# Side-chain substitutions in an antibody Fv against a Devosia autotransporter

The target was an autotransporter domain-containing protein from Devosia sp. Root635, and the sequence used may represent a single domain. Its site ran across a series of strands and their adjoining loops, mixing charged side chains with small and nonpolar ones.

Target sequence: MPYVSVATSLVPMAGVTLALKAETGVELADPLDGAAGRTAALDLGATWLLTPDITLSANLAAQQEWGLFDESIGRSVRMATLGARYAVSERFTYGARLSWSRHDDPGASYDKAGLALSLRGDF

The binder was an antibody Fv, whose residues are marked heavy or light and numbered sequentially along each chain, without an antibody numbering scheme.

Starting Fv: VH: QVQLQQSGPELVRPGASVKMSCKASGYTFTSYAMHWVKQRPGQALEWIGMISPDKGYKTLNQKFRGKATLNVDKSSNTAYMQLSSLTSEDSAVYYCAREEGSFDYWGQGTTLTVSS VL: DIQMTQSPASLSASVGETVTITCRASENVYMLLTWYQQKQGKSPQLLVYNAEFLAEGVPSRFSGSGSGTQFSLKINSLQPEDFGGYFCQHYFRFKYTFGGGTKLEVK

Every complex was modelled, and every binding outcome is a prediction drawn from those models, not a measurement. Each round was compared with the baseline, the best design up to that point.

## Round 1: light Tyr30Asp

Light Tyr30Asp weakened predicted binding. In CDR-L1, the tyrosine had rested against target Lys21, Glu23, Ala41 and Asp43. The variant could not be placed reliably, but aspartate probably covered this patch poorly and repelled its acidic side chains. Tyrosine was retained.

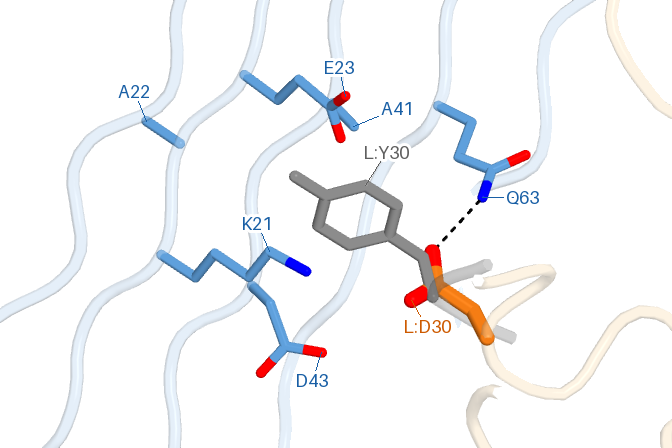
Light Tyr30Asp near target Lys21, Glu23, Ala41 and Asp43, with the old side chain gray, the new one orange and target residues blue. Only one of the repeated predictions is pictured each time, with dashes for its possible hydrogen bonds; some don't hold up in repeat predictions, and the text doesn't count them.

## Round 2: heavy Glu100Met and light Tyr30Arg

With heavy Glu100Met and light Tyr30Arg, computed binding stayed about level. In CDR-H3, methionine preserved the glutamate's packing against target Tyr110 and its backbone hydrogen bond to Lys112. Arginine formed salt bridges with target Glu23 and Asp43 but gave up Lys21 and Ala41, while light Lys95 lost its salt bridge to target Glu27. Gains and losses may have cancelled, and neither substitution was kept.

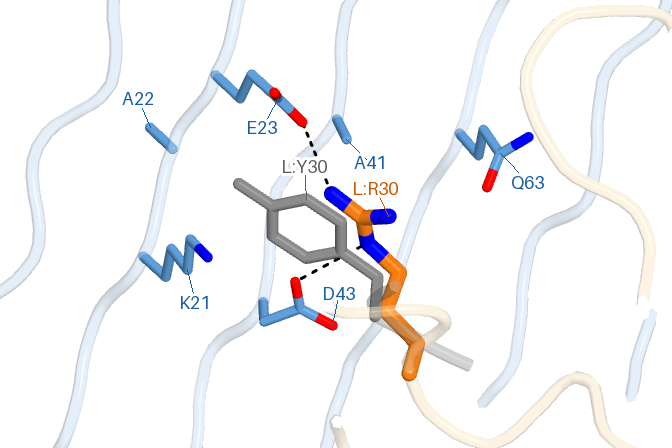
Light Tyr30Arg beside target Lys21, Glu23, Ala41 and Asp43.

## Round 3: heavy Lys55Leu and light Phe94His

Heavy Lys55Leu with light Phe94His left the modelled interaction essentially unchanged. The CDR-H2 lysine had only grazed target Ile73, whereas leucine lay against Pro106 and Gly107. In CDR-L3, histidine kept the phenylalanine's contacts with target Glu27 and Glu65 and added a backbone hydrogen bond to Glu65, but lost Gly37 and Thr39. This looked like an even exchange, and the baseline stood.

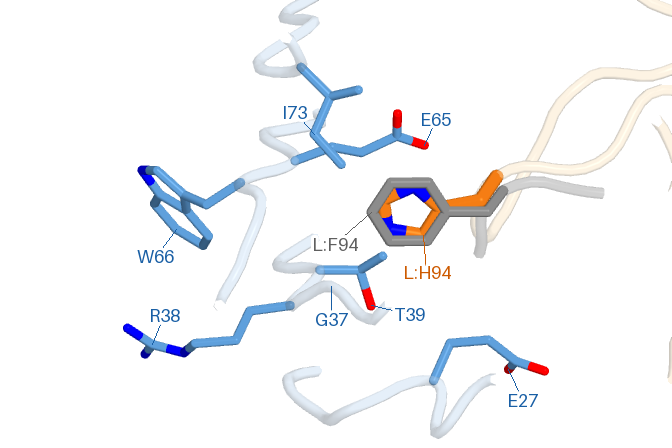
Light Phe94His among target Glu27, Gly37, Thr39 and Glu65.

## Round 4: heavy Glu100Met and light Tyr30Phe

Combining heavy Glu100Met with light Tyr30Phe gave a better predicted binder. Methionine again reproduced the glutamate's contacts. Phenylalanine retained the tyrosine's whole patch and also reached target Leu42, while light Phe94 gained a backbone hydrogen bond to target Glu65. A ring without a hydroxyl may have sat more snugly, and methionine removed a charge near an acidic stretch of the target. Neither was tested alone, so the credit could not be divided. Both entered the baseline.

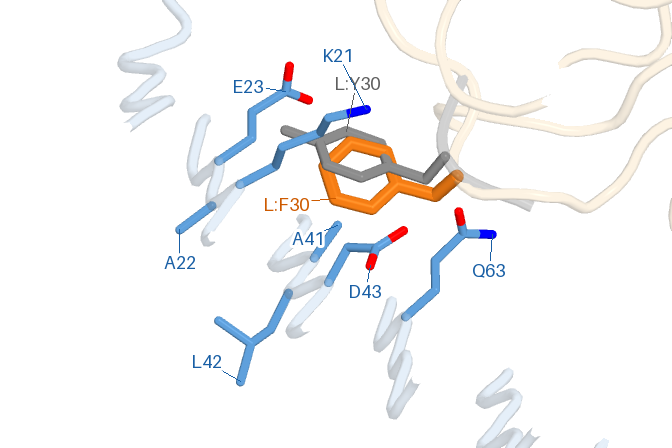
Light Tyr30Phe against target Lys21, Glu23, Ala41, Leu42 and Asp43.

## Round 5: heavy Ser102Arg and light Arg93Tyr

Heavy Ser102Arg and light Arg93Tyr sent computed binding sharply down. The CDR-H3 serine had just brushed target Lys112, and the CDR-L3 arginine had touched target Tyr3 and paired with Glu23. No dependable pose emerged. A new positive charge near Lys112 or a rigid ring at light position 93 might have interfered, but their effects were inseparable. Both were discarded.

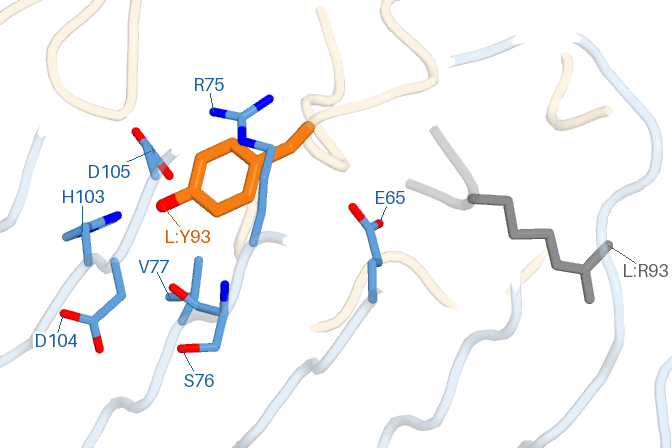
Light Arg93Tyr, with the variant laid onto the earlier pose and target Glu65, Arg75, Val77 and His103 among the residues drawn.

## Round 6: heavy Gly101Tyr

Heavy Gly101Tyr was less likely to bind, by the model. The CDR-H3 glycine had made a backbone hydrogen bond to target Tyr110. Tyrosine instead met target His103 and Lys112 and hydrogen-bonded to the backbone of Asp111. However, the pose moved, heavy Met100 lost its hydrogen bond to target Lys112, and CDR-L2 lost some packing. The added bulk apparently displaced a closely fitted loop, and glycine stayed.

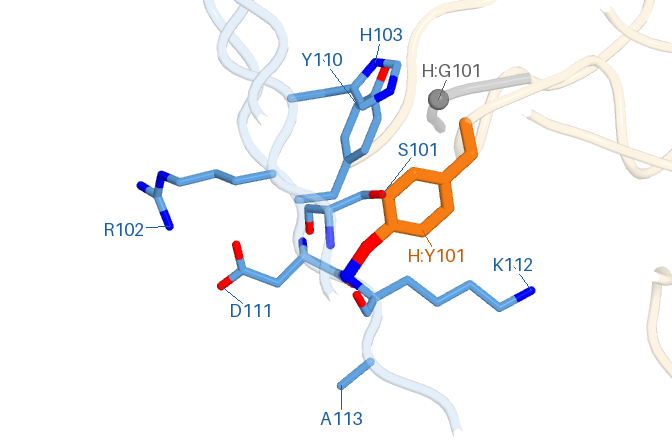
Heavy Gly101Tyr near target His103, Tyr110, Asp111 and Lys112.

## Round 7: light Phe53Arg

Predicted binding was much weaker with light Phe53Arg. The CDR-L2 phenylalanine had covered target Ser99, Gly114, Leu115 and Ala116, an uncharged strand surface well suited to a flat ring. The variant had no trustworthy placement. Arginine probably matched that surface badly and may have been repelled by nearby target Arg97. It was rejected.

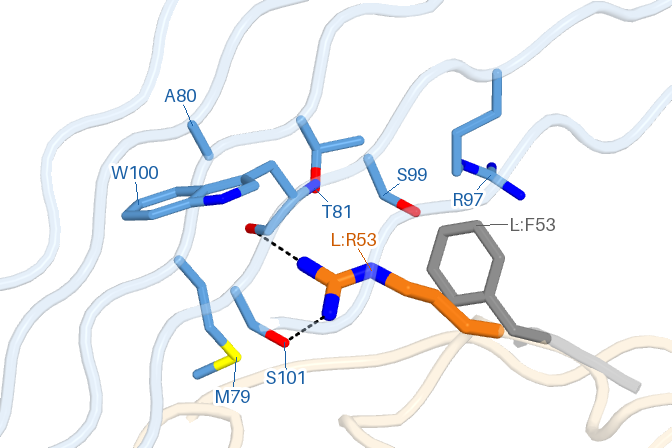
Light Phe53Arg with target Met79, Thr81, Arg97 and Ser99.

## Round 8: light Arg93Ser

Light Arg93Ser strengthened the modelled interaction. Serine gave up the arginine's contact with target Tyr3 and salt bridge with Glu23, instead touching Thr39 and making a backbone hydrogen bond to Gln63. As the pose shifted, heavy Tyr57 left target Ile73, settled against Gly74 and Arg75, and hydrogen-bonded to Glu65. The smaller side chain seemed to permit a fit worth more than the salt bridge. Serine joined the baseline.

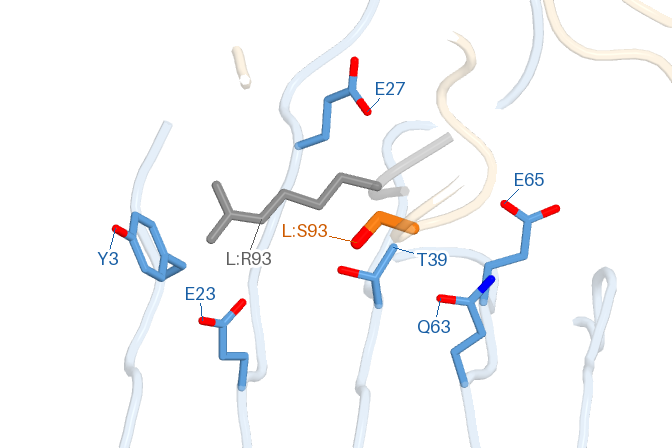
Light Arg93Ser near target Tyr3, Glu23, Thr39 and Gln63.

## Round 9: heavy Tyr57Asp and light Tyr49Phe

The variant carrying heavy Tyr57Asp and light Tyr49Phe was a far poorer predicted binder. In CDR-H2, the tyrosine had spanned target Gly74, Arg75 and Pro106 while bonding to Glu65. Aspartate found no lasting partner, the pose changed, and heavy Asp54 and Lys55 left the target's Pro106–Gly107 loop. At light framework position 49, phenylalanine preserved the packing on target Lys112, making the heavy substitution the likelier cause, though this was unproven. Neither was adopted.

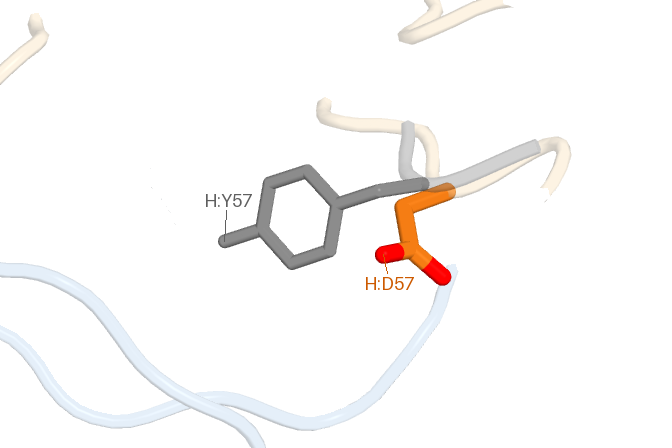
Heavy Tyr57Asp, with the old binder laid onto the new pose and no target residue close enough to draw.

## Round 10: heavy Tyr57Arg

Computed binding fell steeply with heavy Tyr57Arg alone. Arginine hydrogen-bonded to target Ser72 but reproduced none of the tyrosine's contacts. Heavy Lys55 also lost target Gly107, and heavy Arg65 lost its packing on target Asp33. Length and hydrogen bonding seemed unable to replace the ring, so tyrosine remained.

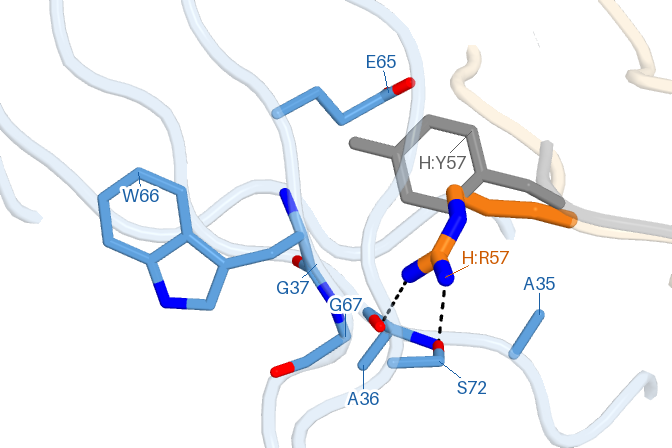
Heavy Tyr57Arg near target Glu65, Trp66 and Ser72, with the old binder laid onto the new pose.

## Round 11: heavy Tyr57Gly and heavy Met100Glu

Heavy Tyr57Gly with the reversion heavy Met100Glu made binding much less likely, by the model. Glycine held no persistent contact, and the packing on target Gly107 and Asp33 lost in the previous round disappeared again. Glutamate matched the methionine's contacts with target Tyr110 and Lys112. The missing ring was the more evident explanation, although the reversion may have contributed. The baseline was unchanged.

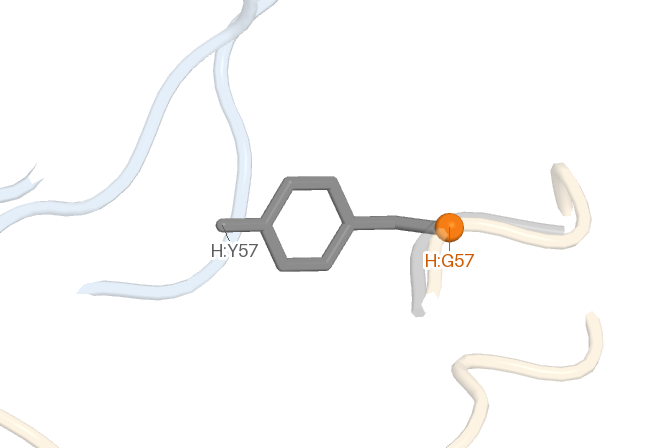
Heavy Tyr57Gly, with the old binder laid onto the new pose and no target residue within drawing range.

## Round 12: heavy Tyr57Gln and light Phe53Gln

Heavy Tyr57Gln and light Phe53Gln greatly weakened the modelled interaction. The heavy glutamine merely skimmed target Gly74. The light glutamine kept only target Gly114 from a patch that had included Arg97, Ser99, Leu115 and Ala116. In the altered pose, heavy Lys58 formed a salt bridge with target Asp33, which apparently could not offset the lost aromatic packing. Both substitutions were dropped.

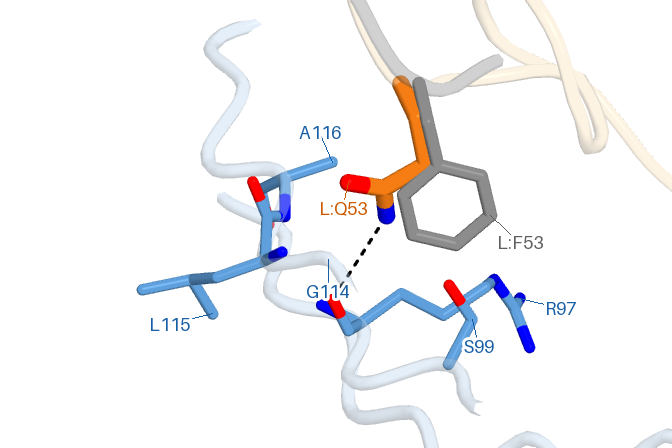
Light Phe53Gln over target Arg97, Ser99, Gly114, Leu115 and Ala116.

## Round 13: heavy Tyr57Asn and light Phe94Asn

Pairing heavy Tyr57Asn with light Phe94Asn produced far weaker predicted binding. In this baseline, light Phe94 lay across target Gln63 to Glu65 and Arg75 to Val77, sharing Glu65 and Arg75 with heavy Tyr57. The variant's pose was too uncertain to read contacts from. Short amides plausibly left this region uncovered, but neither could be blamed alone, and neither was kept.

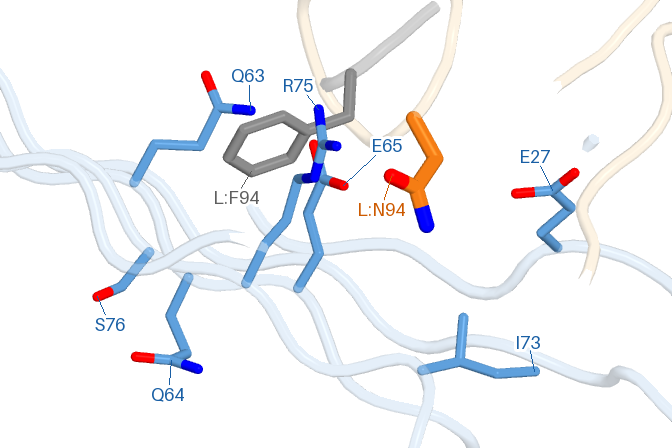
Light Phe94Asn with target Gln63, Gln64, Glu65, Arg75 and Ser76.

## Round 14: light Glu27Pro

With light Glu27Pro, computed binding went up. The CDR-L1 glutamate had sat near the like charge of target Glu23, whereas proline packed against both Glu23 and Tyr3. Relief of repulsion, perhaps with a stiffer loop, offered a likely explanation. The pose shifted, bringing heavy Tyr57 to target Leu32, heavy Gln62 to target Ala29, and heavy Leu60 into a backbone hydrogen bond with target Pro31. Heavy Tyr57 lost its hydrogen bond to target Glu65, suggesting that this bond was dispensable. Proline was carried forward.

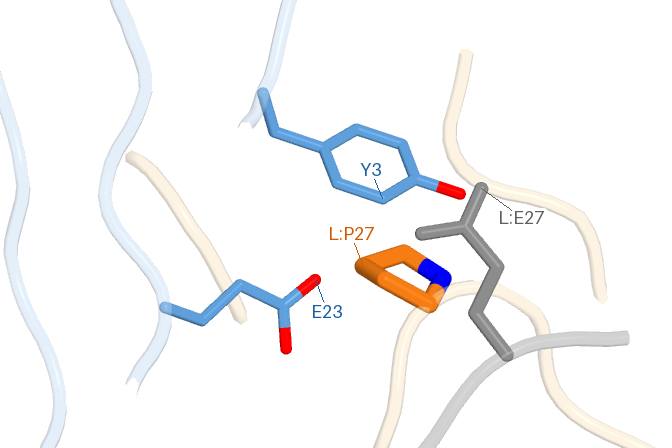
Light Glu27Pro beside target Tyr3 and Glu23.

## The resulting Fv

The best design carried heavy Glu100Met and light Glu27Pro, Tyr30Phe and Arg93Ser. It was a far better predicted binder than the starting Fv, and its interface was modelled with confidence.

Final Fv: VH: QVQLQQSGPELVRPGASVKMSCKASGYTFTSYAMHWVKQRPGQALEWIGMISPDKGYKTLNQKFRGKATLNVDKSSNTAYMQLSSLTSEDSAVYYCAREMGSFDYWGQGTTLTVSS VL: DIQMTQSPASLSASVGETVTITCRASPNVFMLLTWYQQKQGKSPQLLVYNAEFLAEGVPSRFSGSGSGTQFSLKINSLQPEDFGGYFCQHYFSFKYTFGGGTKLEVK

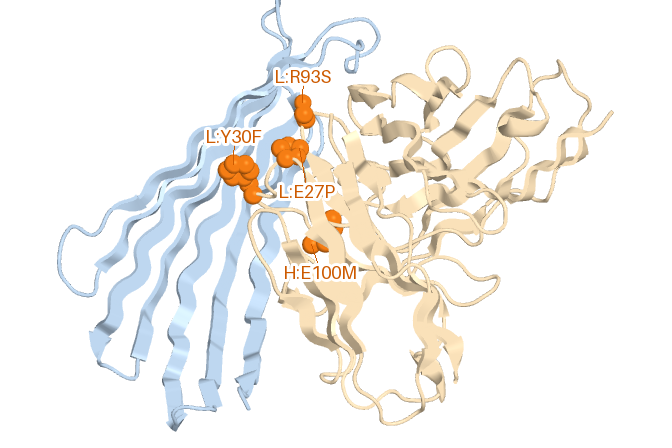
The whole final complex, with the target pale blue, the binder pale orange and side chains that differ from the start as orange spheres.

## What the target wants from a binder

The predictions favored aromatic rings on separate patches: heavy Tyr57 against target Gly74, Arg75 and Pro106, light Phe53 over target Gly114 to Ala116, and light Phe30 between target Lys21 and Asp43. Light position 94 also appeared to suit a ring, with histidine tolerated in a paired change. Heavy position 100 accommodated methionine with its backbone bond intact.

Elsewhere they favored compact residues: glycine at heavy 101, serine at light 93 and proline at light 27. Target Arg75 remained paired with heavy Glu99, and target Arg97 with light Glu52, although neither binder residue was varied.

The models argued against acidic side chains near target Glu23, bulk at heavy 101, and charged or small polar replacements for heavy Tyr57 and light Phe53. New salt bridges did not by themselves signal stronger predicted binding, which more often followed a close fit and preserved aromatic packing.